# Shaping a helical minibinder against glutathione peroxidase

The target, glutathione peroxidase: MKPLLSLLLTMSIFSTVCAEKSTLDIPLKDIDGKSTSLKAHKGKVMLVVNVASQCGLTRQYKQLQTVHSKYAKKGFTVLGFPCNQFGRQEPGSELEIKKFCSDNYNVTFPLHSKIEVNGKNAHPLYKKIKKESGGSDKISWNFEKFLLDGNGKVIKRFSPRTKPDSKEITSEIEKALN

The starting design, a 76-residue minibinder: SAEEILDEMDDLIESSDEELLEFFIEHGSPEVRAQAEELRRLIRAGALTPAEAEFRLNQVMSAFYQEMLARARAEQ

Computed backbone of the complex, before any changes:
Amino acid sequence: MKPLLSLLLTMSIFSTVCAEKSTLDIPLKDIDGKSTSLKAHKGKVMLVVNVASQCGLTRQYKQLQTVHSKYAKKGFTVLGFPCNQFGRQEPGSELEIKKFCSDNYNVTFPLHSKIEVNGKNAHPLYKKIKKESGGSDKISWNFEKFLLDGNGKVIKRFSPRTKPDSKEITSEIEKALN
Amino acid sequence: SAEEILDEMDDLIESSDEELLEFFIEHGSPEVRAQAEELRRLIRAGALTPAEAEFRLNQVMSAFYQEMLARARAEQ
């Protein structure tokens, strides 16, 4: 009786653990095409941003880099995800995007391979964080932002026009770092 | 200069839709100005959802940005 019940409980627990995939475990590719995941940033507060090189908001790379540099030593990172779904404003290759970001904005935060963020082929990361945010299922434009805690849970979602160095964003970063 | 106009745009990004559109009307080419004026009329008429207004505003802003970037490069 006890050994059989114990076996059923262990099978149930194992099944539950295997069925749940955390945000940190979702497979990613960095901008060089290398396999990675958000586990590389476990324990850091993360600002996840869909980005583009040819957008009216592209100059936000300056504020993203400023915020990254300001908080990096305190356990924070910006994470950039190039996306061509908004006005076709990220048409370049990953190599061209990487060079653009380095040459024009001295970007040192992690960049990733180009992905889709909306629609049937949206990357699993974006499907998950959009759903967890409780807001719209649609990313509205380039430079929409999600603040995640060190376990990859969504803390807050910010509109494309909310500047990365605004008090609205920096106060949430500082709060999450405490 | 076009670079100074781009810097001013950055300061206005968090402003109201109307303020940002007035900026594009003031500094944009005839084509960008026409787009910004049409969008302003539609917003004032209540003809757009907030999502539609945001999408169109971002299109106008990106068109404006591309023209100013080209102008700034020519001024170099």

The site combined a helical stretch of the target, carrying L57, R59, Q60 and Q63, with loops around Q54–G56, Q89, S140–W141 and S159–K163. The binder met it with helix 1, the following loop, the start of helix 2 and one face of helix 4.

All structures and binding effects here were computed rather than measured, so however plausible, they remain predictions. Each variant was built on and compared with the parent, meaning the best design up to that point. Mutations always refer to the binder.

## Helix 1, its loop and helix 4

E3V+E14K was predicted to be severely damaging, and no reliable bound arrangement emerged. In the parent, E3 in helix 1 only grazed target R59, while E14 in the loop lay against target K163 and hydrogen-bonded to its backbone. A lysine there could forfeit that bond and repel K163, although the two mutations were not tested apart.

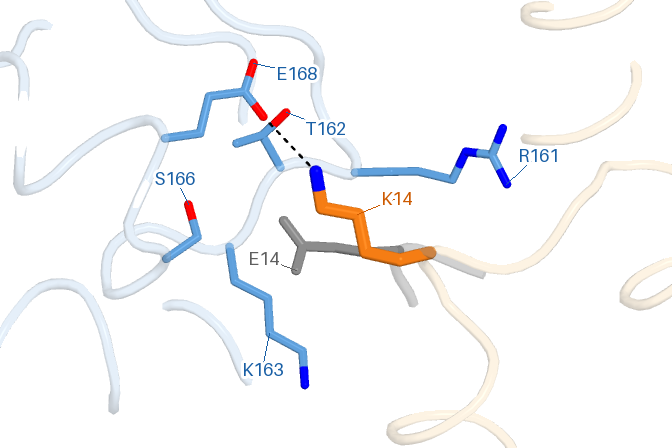
E14K near target R161, T162 and K163, with the old side chain in gray, the new one in orange and target residues in blue. Throughout, dashed lines are the polar contacts of just the one model drawn; the description keeps to bonds found in a majority of the models.

With D10F+N58L, the modelled interaction got stronger, and this variant became the parent. In helix 1, D10 had formed a salt bridge with target R59. F10 gave that up but rested against target R59, Q60 and K163, with a backbone hydrogen bond to K163. In helix 4, N58 had leaned on target W141, whereas L58 also reached S140, P160 and R161.

Arginine and lysine have long hydrocarbon stems that make good packing surfaces, so the extra nonpolar contact probably outweighed the lost polar bonds, including those from binder S62 and Q66 to the target backbone. Neither mutation could be credited alone.

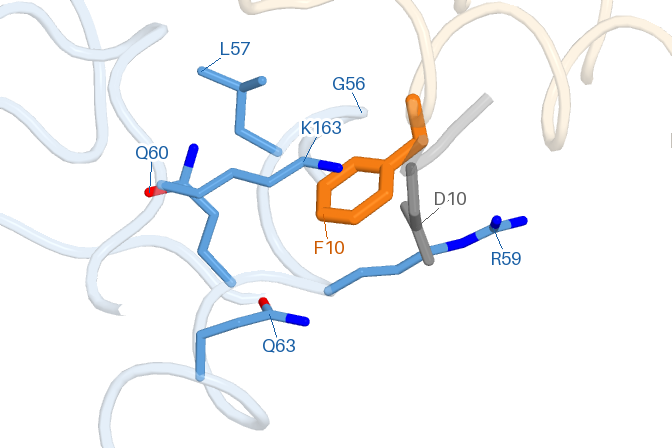
D10F among target residues including R59, Q60, Q63 and K163.

E54K was expected to hurt badly, leaving no trustworthy model of the complex. Binder E54, in helix 4, had hydrogen-bonded to target S159 while sitting near the like-charged target E144. Reversing the charge might have looked attractive, but lysine cannot accept a hydrogen bond, and it may have been unwelcome near target R161.

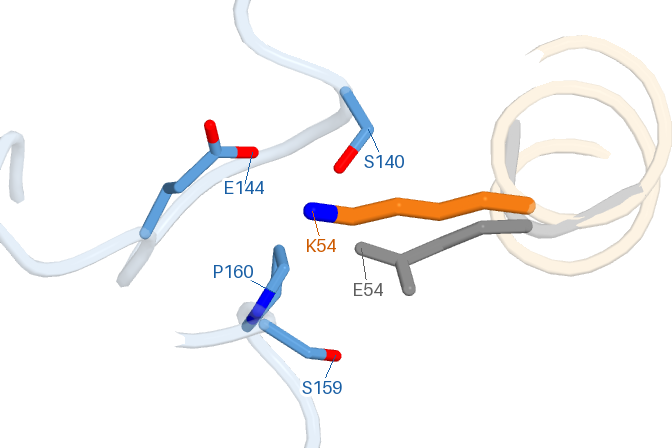
E54K laid onto the parent's pose, near target S140, E144, S159 and P160.

The pair E14W+Q59M was predicted to bind more weakly. W14 lay against target Q60, R161 and K163 but lacked the glutamate's hydrogen bond to the K163 backbone. In helix 4, M59 made fuller contact with target W141 than the glutamine had. Meanwhile, binder F10 lost its hold on target Q60 and K163, suggesting that the added contacts came at the expense of better ones.

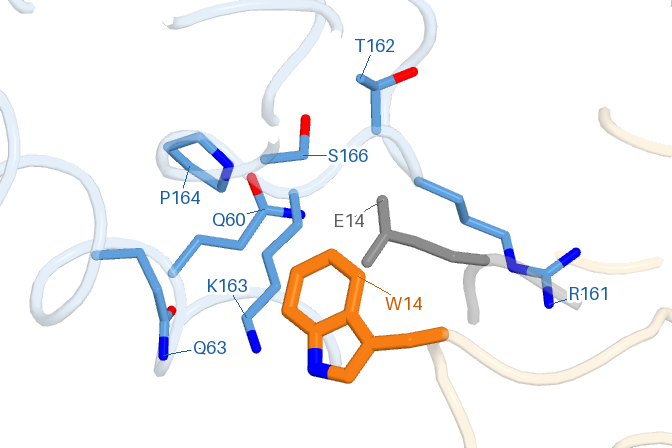
E14W beside target Q60, R161, T162 and K163.

E14D+E54S was also expected to reduce affinity. D14 kept the negative charge and still touched target K163, but lost the hydrogen bond and the contact with T162. S54 made no lasting contact with the target. Binder F10 also let go of K163, and binder I13 stopped packing against R161. Both new side chains may have been too short, though this variant could not apportion the loss.

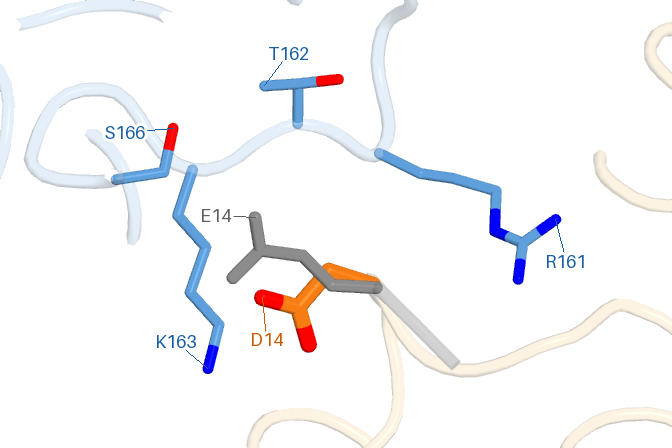
E14D next to target R161, T162, K163 and S166.

## Helix 2 and target R161

L20Y was predicted to be highly damaging, and the binder could not be placed on the target with confidence. L20, in helix 2, had only brushed target R161, so lost contact hardly explained the result. The larger, more polar tyrosine may have disturbed the binder's own packing.

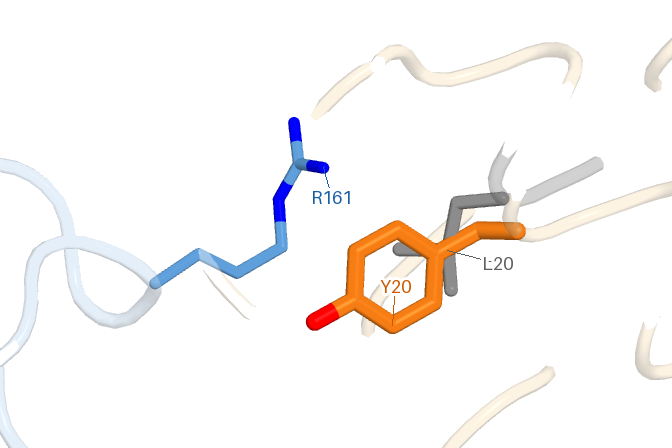
L20Y with target R161.

## The faces toward target G56 and W141

The modelled interaction got much weaker with M9N+Y65L. Binder M9 in helix 1 had rested on target G56, and Y65 in helix 4 had covered C55 and G56. N9 found no stable partner, L65 touched target W141 instead, and the binder shifted on the site. New contacts from binder L12 and E14 came with the loss of F10's packing on target R59 and Q60. Glycine leaves the backbone exposed, and the smaller replacements may have covered that patch poorly.

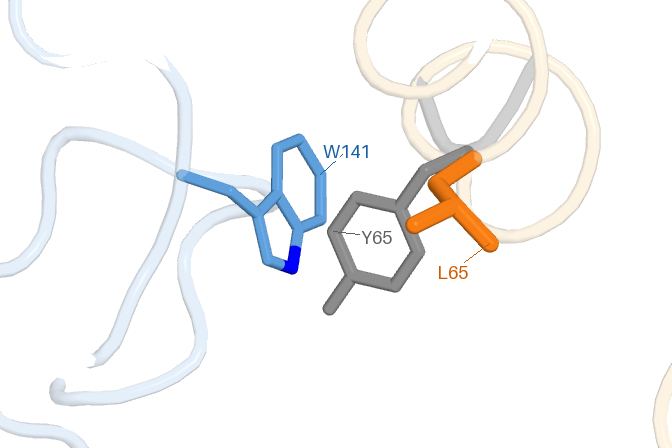
Y65L near target W141, with the old binder laid onto the new pose.

F55L+Q59T, both in helix 4, was expected to hurt. Binder F55 had lain against target S140, whereas L55 touched W141. T59, like the glutamine before it, only skimmed W141. Losing the ring's contact with S140 was one possible cause, and threonine's poorer fit to a helix was another.

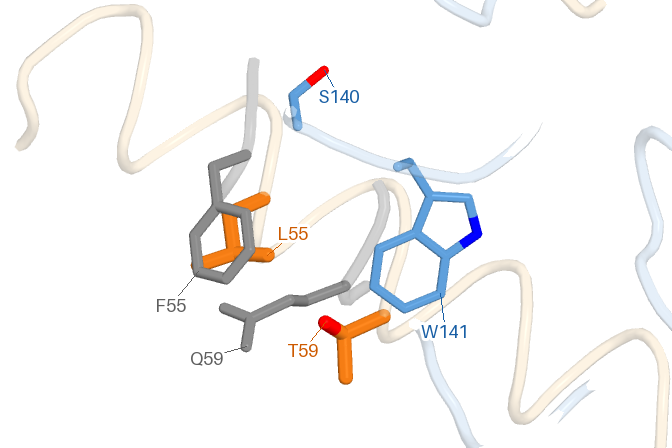
F55L and Q59T beside target S140 and W141.

## Along helix 1

I13Y was predicted to bind far more weakly. Binder I13 had nestled among target L57, R161 and K163. The tyrosine kept the backbone hydrogen bond to R161 but traded packing on R161 and K163 for contact with G56 and hydrogen bonds to the G56 and L57 backbone. Binder E54 also gained a salt bridge with R161. These polar gains apparently could not replace a compact hydrophobic fit.

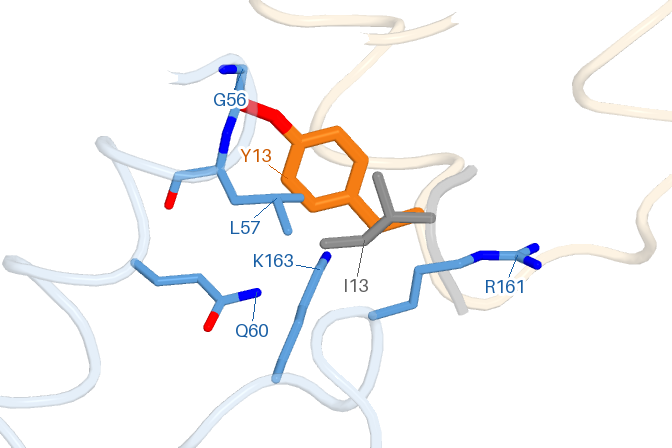
I13Y among target G56, L57, Q60, R161 and K163.

L6M was predicted to be advantageous and was carried into the new parent. Both leucine and methionine made only glancing contact with target R59, so the contacts did not explain the gain.

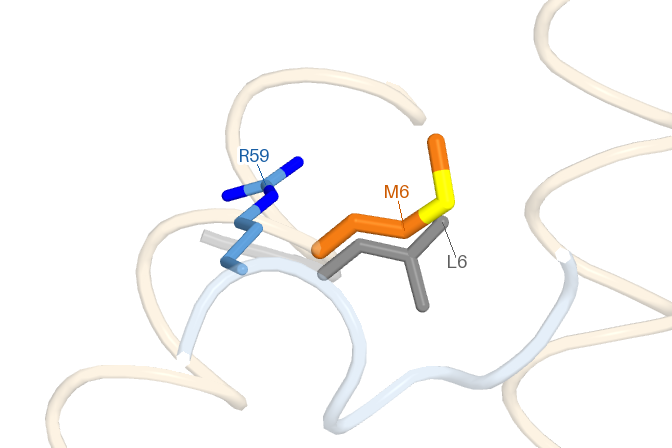
L6M near target R59.

With I13M, the modelled interaction got weaker. Methionine retained the contact with target L57 and the backbone hydrogen bond to R161, but no longer packed against R161 or K163. Tyrosine had lost the same packing, which suggested that isoleucine's branched shape mattered, beyond its being hydrophobic.

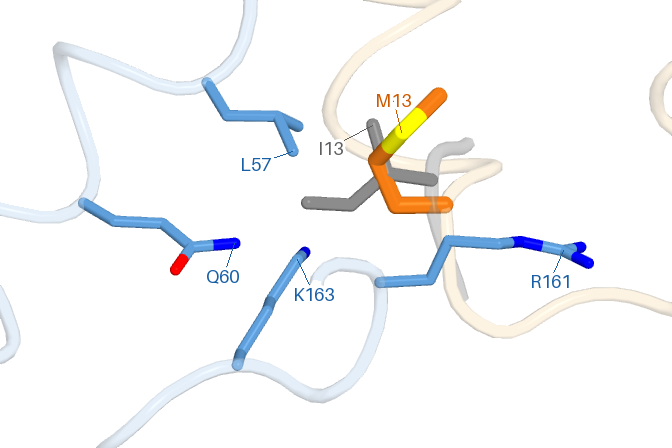
I13M beside target L57, Q60, R161 and K163.

## The polar contacts of helix 4

E54S, this time alone, was expected to reduce affinity. In this parent, binder E54 hydrogen-bonded to target S140 and S159, while the serine kept no consistent contact. Together with the lysine result, this suggested that the position needed both reach and a hydrogen-bond acceptor.

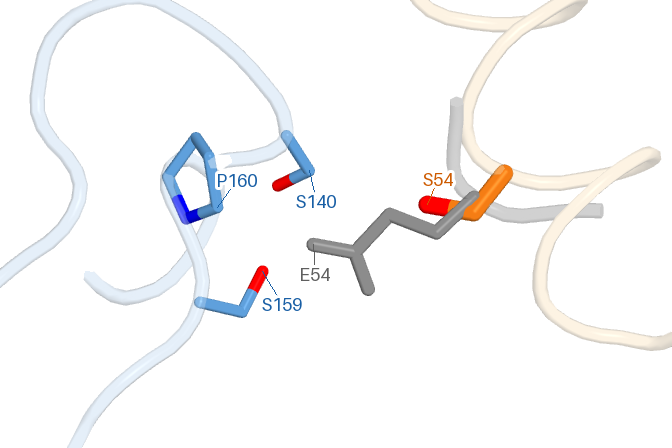
E54S near target S140, S159 and P160.

S62D was expected to enhance affinity, and the variant took over as parent. Like the serine, D62 hydrogen-bonded to target Q89 and lay against W141. Elsewhere, binder E54 gained a salt bridge with target R161, and binder M9 left G56. A carboxylate may accept glutamine's hydrogen bond more strongly than a hydroxyl does, but the benefit could also have come from the new salt bridge.

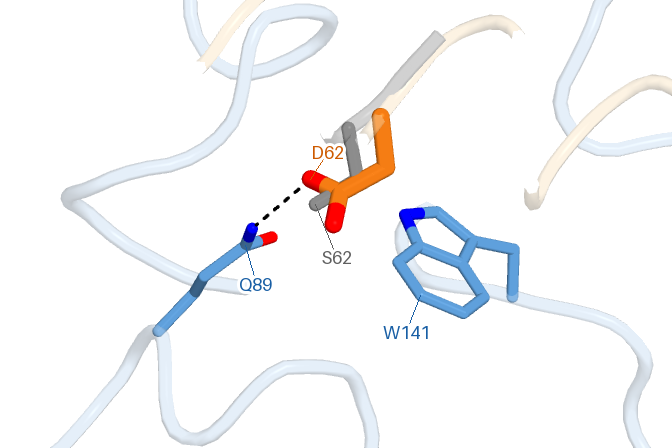
S62D with target Q89 and W141.

## The rim near target R161 and S140

S16W was predicted to bind much more weakly. In the loop before helix 2, serine and tryptophan alike had only marginal contact with target R161, leaving the drop unexplained by contacts. Serine often caps the start of a helix, so the mutation may have unsettled the loop that positions binder E14, S15 and D17.

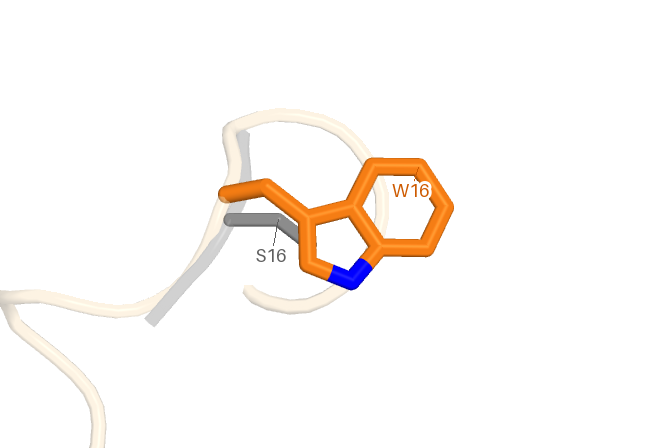
S16W, with no target residue close enough to be drawn.

F55Y was predicted to be tolerated, with essentially no change, and the parent was kept. Both rings rested on target S140 from helix 4, and the added hydroxyl found no hydrogen-bond partner on the target.

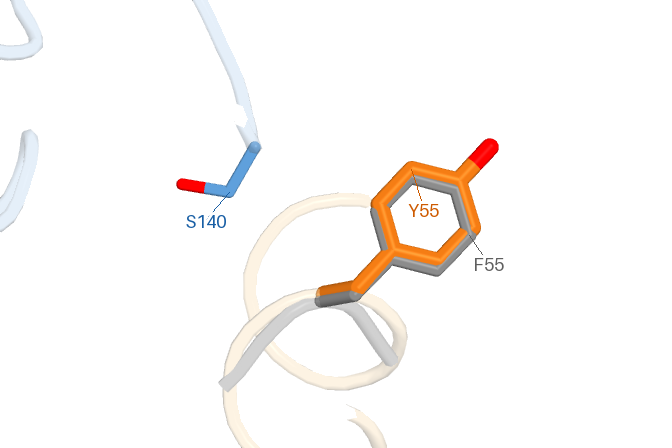
F55Y beside target S140.

## What this target wants

The best design carried L6M+D10F+N58L+S62D. It was predicted to bind far more tightly than the starting design, with a confidently modelled interface.

Its sequence: SAEEIMDEMFDLIESSDEELLEFFIEHGSPEVRAQAEELRRLIRAGALTPAEAEFRLLQVMDAFYQEMLARARAEQ

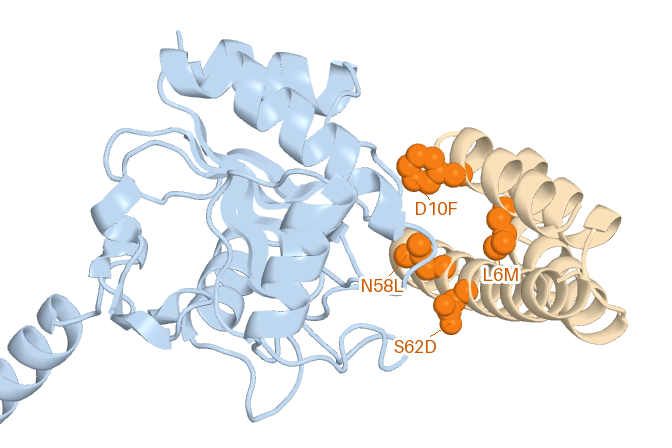
The final complex, with the target in pale blue, the binder in pale orange and side chains that differ from the start as orange spheres.

The predictions favored well-fitted nonpolar side chains at the center: a branched isoleucine at binder position 13, among target L57, R161 and K163, and the jointly introduced F10 and L58. F10 covered target R59, Q60 and K163, while L58 lay between W141 and P160–R161. Either aromatic tried at binder position 55 suited target S140. Binder Y65 over target C55 and G56 looked worth keeping, though it was only changed in a pair. Methionine was preferred to leucine at position 6, for unclear reasons.

Around that center, the models favored acidic side chains: binder E54 reaching target S159 and R161, D62 meeting Q89, and probably E14 at the K163 backbone. Binder D7 and D17 formed salt bridges with target R59 and R161 but were never varied.

The predictions argued against shortening E54 or reversing its charge, replacing I13 with a longer or aromatic residue, and putting bulky rings at binder positions 16 and 20. Every variant that changed E14 also fared worse, though each carried a second mutation. New contacts generally did not pay when they displaced the binder's packing on target R161 and K163.